Scientist: The target is a DUF1934 domain-containing protein from Eubacteriales: MTEKQTDTRDVVLEIVGTQRLNGDSDKIELTTVGTLQTEPETLVFRYTEQQEPPEEPIYVQVRLRRDQTEAEILRTGAYGSCLTIARGQRNLCRYGTPYGDVLMGIYGKAVEIQENAADGRVQLRYEIDINGTLASKNQLKIDYRITGSQGE

The starting minibinder is: MRRRRGGQRRRIRFSPNMERRLRELAREMAAAGPEELARLRRQLSVILALLADVVSPREIVRIVEDLVEELRQ

Predicted complex (target, then binder):
């Protein structure tokens, strides 16, 4: 077995979610900082959603398979969740909120990865249903840029 | 103890349509009695679920509840 090669870099993340249904469209944008862990078969983004003390932070992982078949968005902390986006498959997600859980079906349409030396882009497309009724067609775009210059 | 650092490092922005939806919901919540408030919170939970890929439910709830508090004065 060859040695695993894992590299972790600091990144600035620009995350854009688009939700569409029946001609309506919504967008939410998040700019934050985090890390990109590069593994032989996966990319793992990590960032923290800070809370006001005494509340615990919420830790986010976005894990993508390099073969572009699957991505996972995992939140841990007070209200954890795990969204699995797998091409051509429907996965259930029990999404916790302060007002109760929402059970949704996540039907993966696409997982796309474009990596460059100092930046990159990943895009996820999927559909959300609630009790079998289509609730939203989602696209998540993550643009990242590696920070920290060696020549500076 | 202390609040998180300033929003310069972390920033959330909503489209005008989503801002309108959240503000309208907050207005209804500010005027609601207990039974209607419970219904509106369930409605908000669905919106939170549709945004699960970008933000945690905690952050959106805080934004909406701050708006509700402001409207109640």
């Amino acid at each position: 077995m060859t040695e695993k090669q894992t590299d972790t870099r600091d990144v600035v993340l620009e995350i854009v979610g688009t939700q569409r249904l029946n001609g309506d469209s919504d967008k939410i944008e998040l700019t934050t900082v985090g890390t990109l862990q590069t593994e032989p078969e996966t990319l793992v983004f990590r960032y923290t959603e800070q809370q006001e003390p005494p509340e615990e932070p919420i830790y986010v992982q976005v894990r993508l398979r390099r073969d572009q078949t699957e991505a996972e968005i995992l939140r841990t902390g007070a209200y954890g969740s795990c969204l699995t986006i797998a091409r051509g498959q429907r996965n259930l997600c029990r999404y916790g909120t302060p007002y109760g859980d929402v059970l949704m079906g996540i039907y993966g349409k696409a997982v796309e990865i474009q990596e460059n030396a100092a930046d990159g882009r990943v895009q996820l497309r999927y559909e959300i249903d609630i009790n079998g009724t289509l609730a939203s067609k989602n696209q998540l775009k993550i643009d990242y840029r590696i920070t920290g210059s060696q020549g500076e | 103890m202390r609040r998180r650092r300033g929003g310069q490092r972390r920033r959330i922005r909503f489209s005008p349509n989503m801002e309108r939806r959240l503000r309208e919901l907050a207005r209804e919540m500010a005027a609601a009695g207990p039974e209607e408030l419970a219904r509106l919170r369930r409605q908000l939970s669905v919106i939170l679920a549709l945004l699960a890929d970008v933000v945690s439910p905690r952050e959106i709830v805080r934004i909406v509840e701050d708006l509700v508090e402001e409207l109640r004065q």

Every structure and binding outcome here is computed; none is measured.

Scientist: What does p.Arg11Tyr do in the binder's second strand?

Colleague: Predicted affinity holds steady. Tyrosine keeps arginine's backbone hydrogen bond to target Thr31 and adds packing against it, to no evident benefit. The starting design remains the baseline.

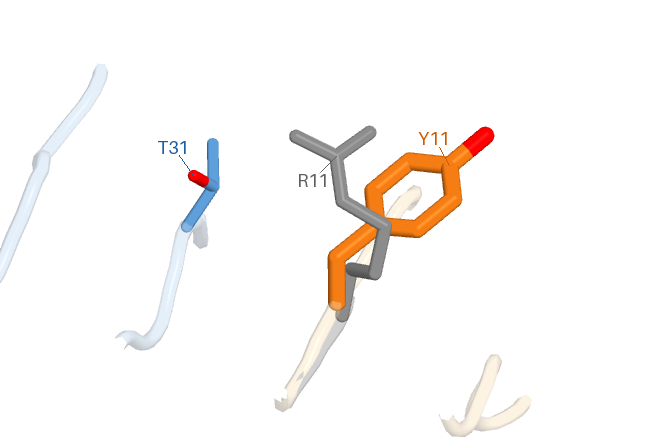
The p.Arg11Tyr swap beside target Thr31, with the old side chain gray, the new one orange and target residues blue. Each close-up shows one of several predicted models, with close polar atoms joined by dashes; only those that persist from model to model count as bonds in the text.

Scientist: And p.Leu51Met, in the second helix?

Colleague: The calculation is indifferent to it. Leucine rests against target Gln19 and Ile28, while the more flexible methionine keeps only Ile28. Either hydrophobic side chain seems adequate, and leucine stays.

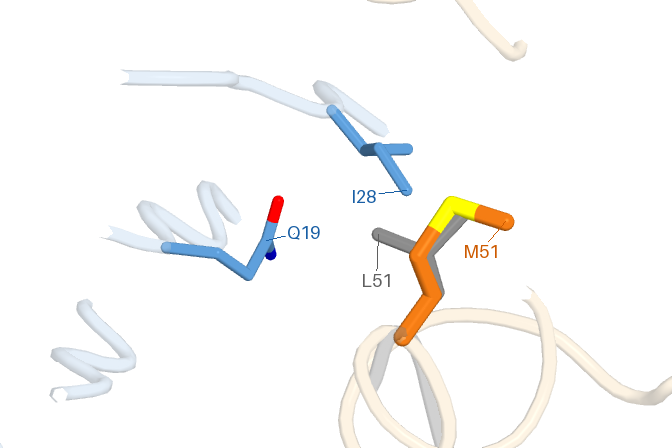
The p.Leu51Met swap with target Gln19 and Ile28.

Scientist: How about p.Arg58Gln, in the third helix?

Colleague: The predicted effect is neutral, so arginine stays. Glutamine still lies against target Tyr79 but gives up the packing on Gln51 and the salt bridge to Glu55, which suggests that charge pair is dispensable.

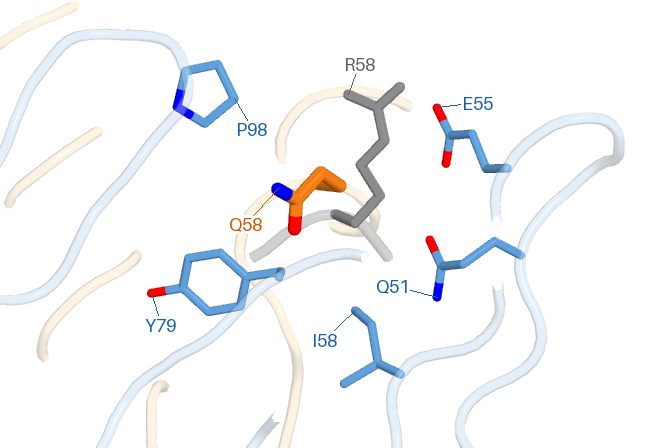
The p.Arg58Gln swap near target Gln51, Glu55 and Tyr79.

Scientist: Back in the second strand, what about p.Arg9Trp?

Colleague: This mutant is expected to bind about as well as the baseline. Arginine only grazes target Thr31 and Thr32, whereas tryptophan settles onto Thr31. Again an aromatic ring there brings no gain and isn't kept.

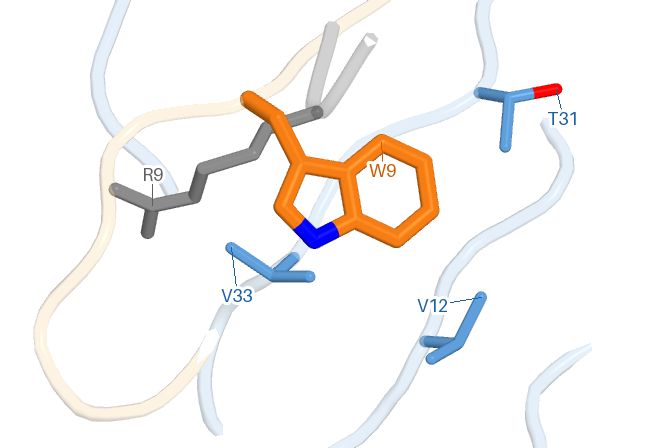
The p.Arg9Trp swap near target Val12, Thr31 and Val33.

Scientist: What happens with p.Arg13Thr, along the same strand?

Colleague: Predicted affinity rises, making this the baseline. Arginine's backbone pairs with target Glu29, but threonine's pairs with Lys27, so the strand has slid along the target's edge. Binder Gln8 now reaches target Leu30 and Thr32, while binder Phe14 leaves target Ile28. Threonine's branched side chain suits extended strands, which may be what helps.

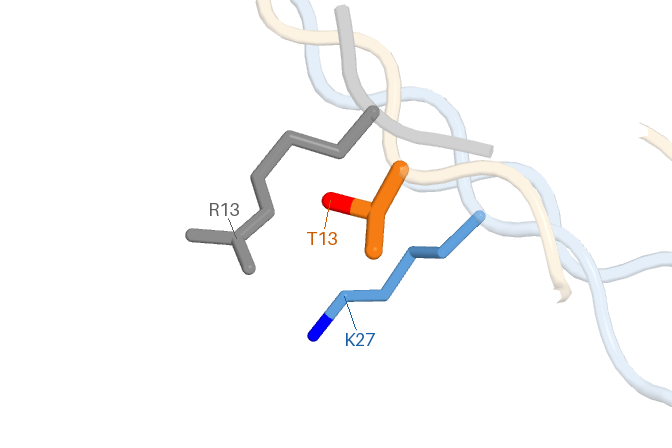
The p.Arg13Thr swap by target Lys27, with the old binder superposed on the new pose.

Scientist: What about p.Arg41Trp/p.Ser56Lys?

Colleague: The calculation strongly disfavors the pair, and it is dropped. In the baseline, second-helix Arg41 leans on target Tyr99, and loop residue Ser56 hydrogen-bonds to target Gln51. The mutant yields no reliable binding arrangement, so its contacts can't be read and neither swap can be singled out.

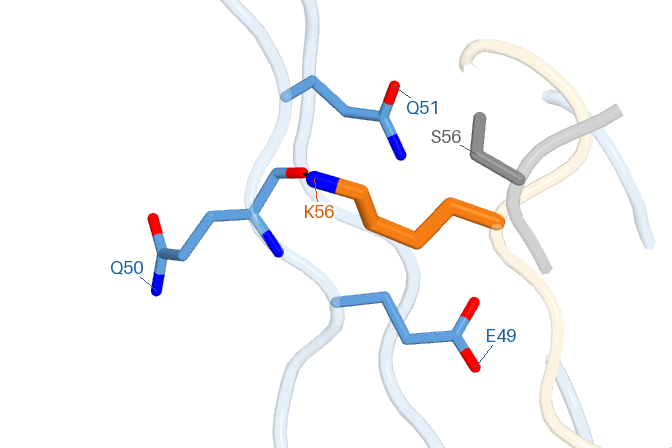
The p.Ser56Lys swap near target Glu49, Gln50 and Gln51.

Scientist: And p.Arg10Asn/p.Ser45Thr?

Colleague: Predicted affinity hardly moves, and the baseline stands. In the strand, arginine only skims the target, while asparagine meets its Leu30 and hydrogen-bonds to Thr32 and the Thr48 backbone. Helix position 45 trades target Thr97 for Tyr99. The pose shifts and the original strand pairing returns, so that alignment alone probably doesn't explain the earlier gain.

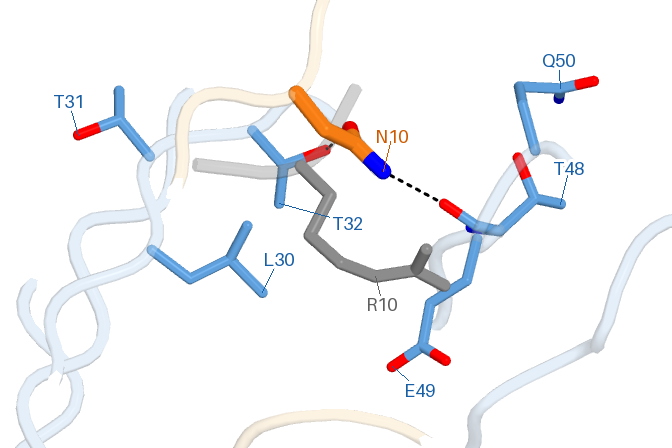
The p.Arg10Asn swap near target Leu30, Thr32 and Thr48, with the old binder superposed on the new pose.

Scientist: What does p.Leu48Ala do in the second helix?

Colleague: It is predicted to stabilize the complex and becomes the baseline. Leucine presses on target Thr97, whereas alanine makes no lasting contact. Elsewhere, binder Val46 moves from target Ile130 to Val102, and binder Ser56 gains a backbone hydrogen bond to target Glu49. Perhaps less bulk lets the helix settle better.

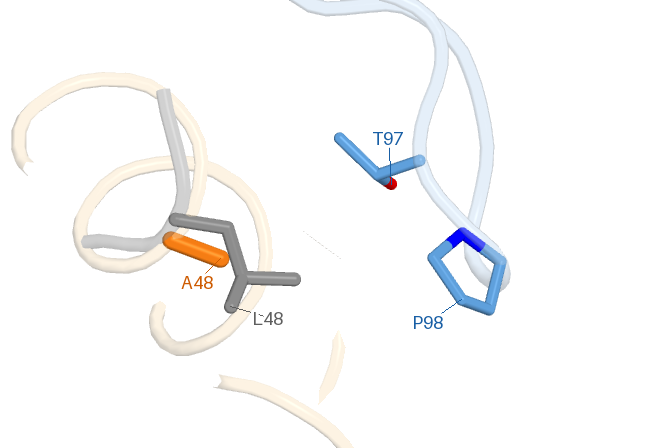
The p.Leu48Ala swap beside target Thr97 and Pro98.

Scientist: How does p.Arg58Gln fare on this baseline?

Colleague: Once more the predicted effect is neutral. Glutamine loses the salt bridge to target Glu55, but hydrogen-bonds to Gln51 and adds the target's Ile58 and Pro98 to its Tyr79 packing. The exchange looks even, and arginine remains.

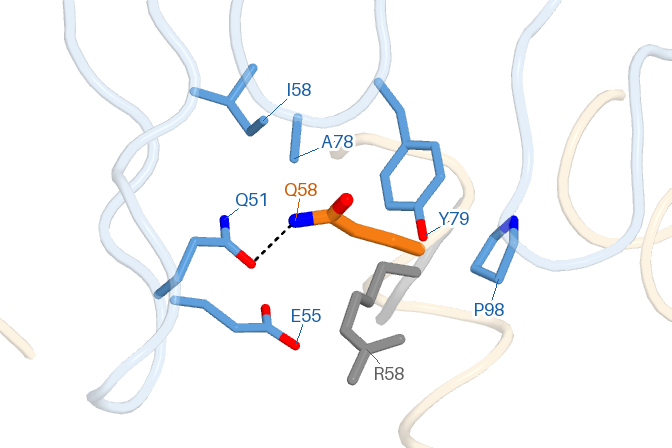
The p.Arg58Gln swap among target Gln51, Glu55, Ile58, Tyr79 and Pro98.

Scientist: What about p.Arg5Leu/p.Leu50Lys?

Colleague: This mutant is expected to be a stronger binder, and both swaps carry forward. In the first strand, Leu5 extends arginine's contact with target Gln50 to Gln51 and Glu52. In the second helix, Lys50 loses target Ile128 but keeps Met104 and Ala135, plausibly using its hydrocarbon stem. Either swap could be responsible.

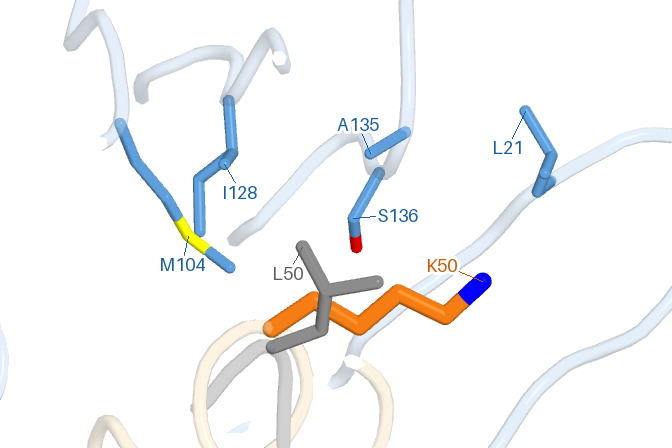
The p.Leu50Lys swap near target Met104, Ile128 and Ala135.

Scientist: And p.Ile12Val/p.Ala49Leu?

Colleague: Predicted affinity falls sharply, so neither is kept. Strand position 12 still touches target Ile28, and helix position 49 still touches target Tyr95, Val102 and Met104, though binder Gln8 loses its hold. Leucine may crowd a space that fits alanine, but the swaps aren't separated.

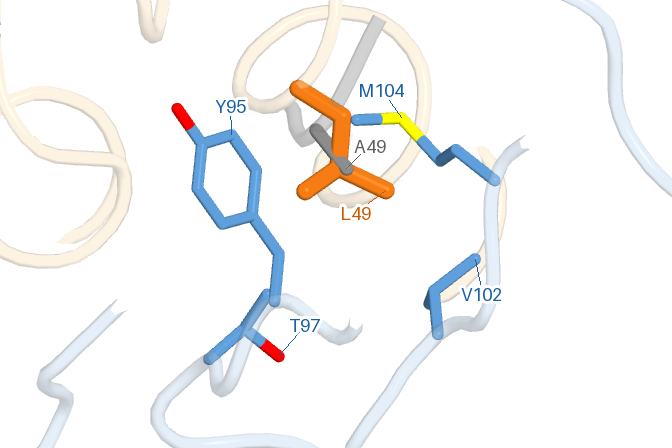
The p.Ala49Leu swap among target Tyr95, Val102 and Met104.

Scientist: What does p.Asn17Arg do in the first helix?

Colleague: The calculation shows no preference. Asparagine's hydrogen bond to target Asp24 becomes a salt bridge, with packing preserved. A neutral polar partner apparently serves this acidic residue just as well, and asparagine stays.

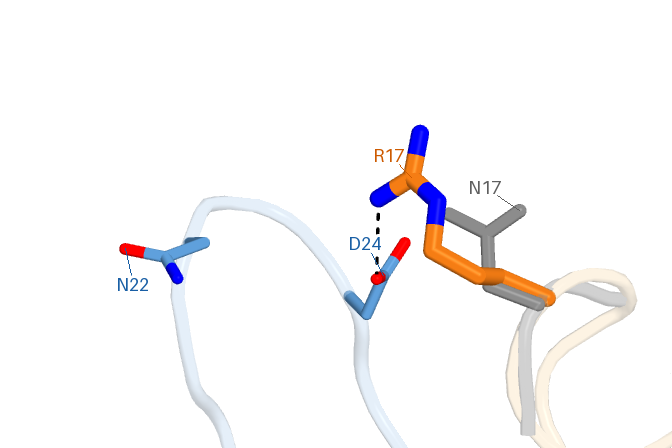
The p.Asn17Arg swap near target Asn22 and Asp24.

Scientist: And the combination p.Asn17Arg/p.Val46Leu?

Colleague: Predicted affinity is again level with the baseline, which stands. Arg17 forms the same salt bridge, and second-helix Leu46 rests on target Val102 just as valine does. The extra carbon finds no new partner.

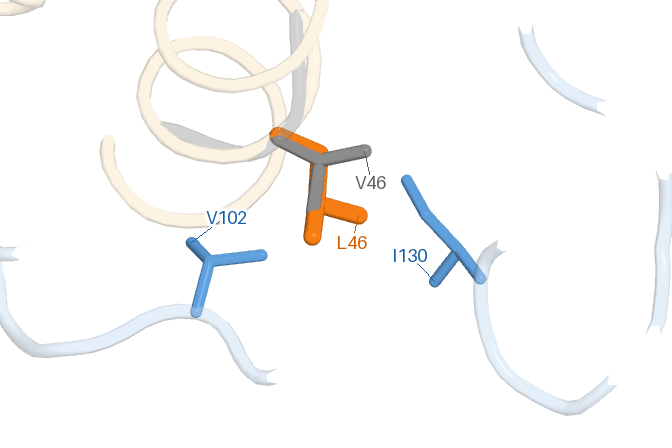
The p.Val46Leu swap near target Val102 and Ile130.

Scientist: What about p.Arg58His?

Colleague: The predicted effect is negative, so arginine stays. Histidine keeps packing against target Glu55 and Tyr79 and adds Pro98, but forms no salt bridge. Glutamine loses that bridge harmlessly on earlier baselines, so the stiffer ring may be the problem; the contacts don't settle it.

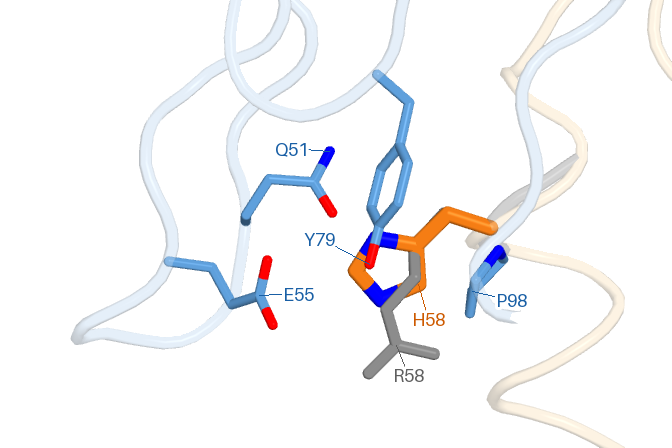
The p.Arg58His swap near target Glu55, Tyr79 and Pro98.

Scientist: How does p.Arg10Leu/p.Asp53Gly fare?

Colleague: The calculation favors it, giving a new baseline. Strand position 10 exchanges a hydrogen bond to the target's Gln50 backbone for hydrophobic contact with Leu30. In the loop, glycine gives up aspartate's hydrogen bonds to target Gln19 and Tyr126 but keeps the backbone bond to Arg75. Better strand packing or removal of a partly buried charge could each explain the gain.

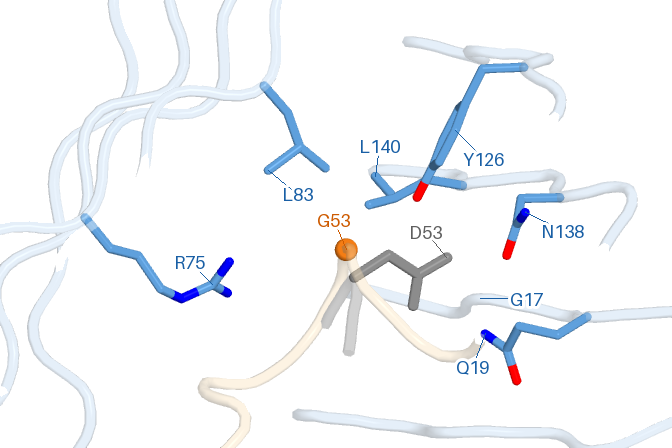
The p.Asp53Gly swap near target Gln19, Arg75 and Tyr126.

Scientist: And p.Arg41Lys?

Colleague: It is predicted to leave the complex about as stable, and isn't adopted. Both long, positively charged side chains lie against target Tyr99, so they seem interchangeable here.

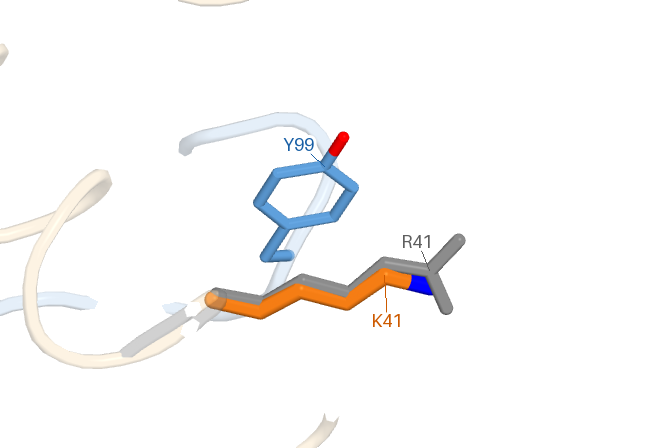
The p.Arg41Lys swap beside target Tyr99.

Scientist: What about p.Arg62Met, in the third helix?

Colleague: Predicted affinity is essentially unchanged. Arginine hydrogen-bonds to target Gln51 and pairs with Glu55, while methionine has no persistent partner. Those polar contacts apparently add little, though arginine is retained.

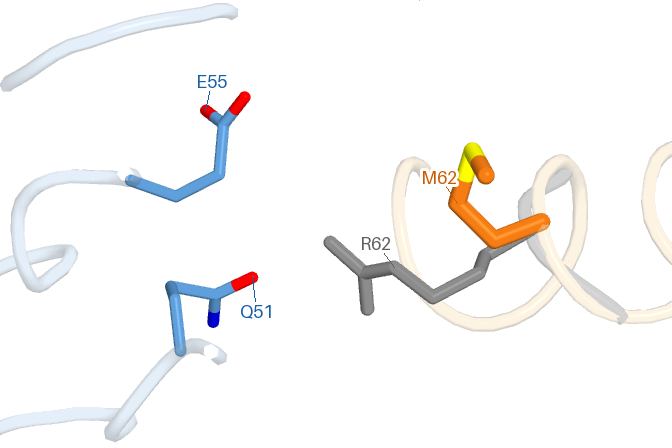
The p.Arg62Met swap near target Gln51 and Glu55.

Scientist: What does p.Ala49Glu do?

Colleague: It is predicted to destabilize the complex severely, so alanine stays. Glutamate keeps alanine's contacts with target Tyr95 and Val102 and adds Met104, while binder Lys50 loses its backbone bond to target Ser136. Burying charge in this hydrophobic patch is probably costly, and the earlier mutant containing leucine here hints that size matters too.

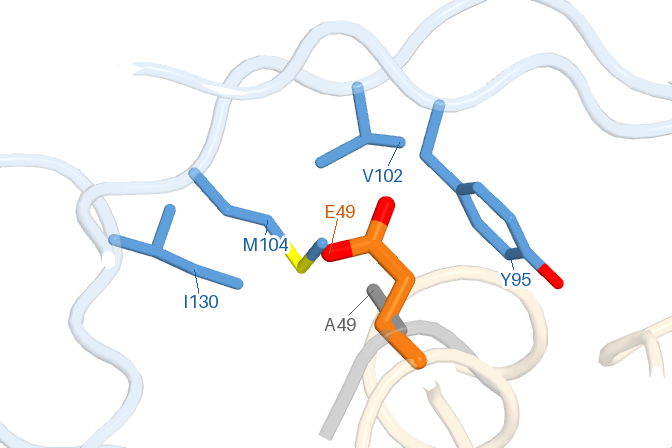
The p.Ala49Glu swap among target Tyr95, Val102 and Met104.

Scientist: And p.Val54Phe/p.Ser56Tyr, both in the loop?

Colleague: This mutant is expected to be a much weaker binder and is discarded. Valine nestles among target Ile15, Ile28, Leu30 and Leu140. Phenylalanine loses Ile15, Leu30 and the backbone bond to Arg75, shifting toward Gly17, Thr18 and Asn138. Tyr56 packs against target Leu30 and Glu49 but loses serine's backbone bond to the latter. The rings may overfill the site, though neither is assessed alone.

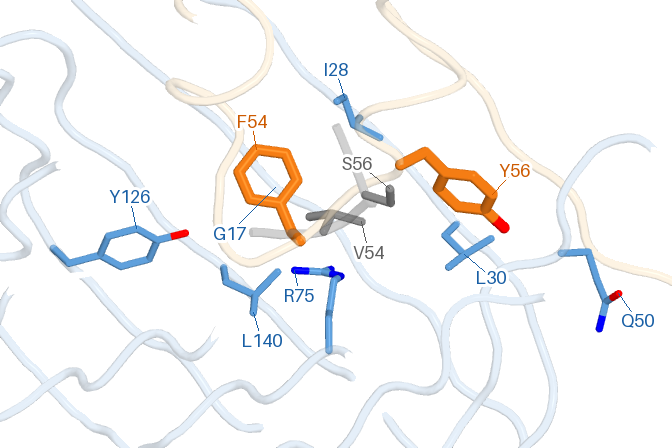
The p.Val54Phe/p.Ser56Tyr swaps near target Gly17, Ile28, Leu30 and Arg75.

Scientist: Which design comes out best overall?

Colleague: The one carrying p.Arg5Leu/p.Arg10Leu/p.Arg13Thr/p.Leu48Ala/p.Leu50Lys/p.Asp53Gly, which is expected to be a much stronger binder than the start: MRRRLGGQRLRITFSPNMERRLRELAREMAAAGPEELARLRRQLSVIAAKLAGVVSPREIVRIVEDLVEELRQ

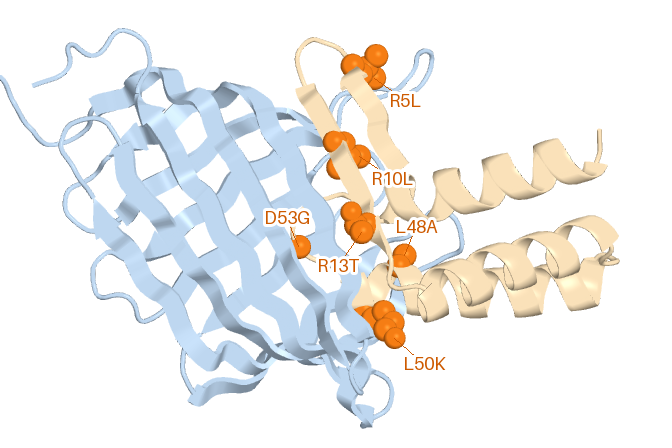
The final complex, with the target pale blue, the binder pale orange and side chains differing from the start as orange spheres.

Scientist: So what does this target want from a binder?

Colleague: The predictions favor a strand that pairs its backbone with target Lys27, Glu29 and Thr31, with threonine at binder position 13 and Ile12 against target Ile28. They favor small residues on the second helix: alanine at 48, and alanine at 49 facing target Tyr95 and Val102. In the loop, binder Val54 fills a hydrophobic pocket and, with Gly53, bonds through its backbone to target Arg75. Leu5 with Lys50, and Leu10 with Gly53, are supported only as pairs.

At the margins, long basic side chains suit binder position 41 beside target Tyr99, and arginine or glutamine suits 58, while salt bridges to target Asp24 and Glu55 seem optional. The predictions argue against glutamate at binder position 49 and histidine at 58 and, less certainly because those swaps come in pairs, against extra bulk at 49, 54 and 56.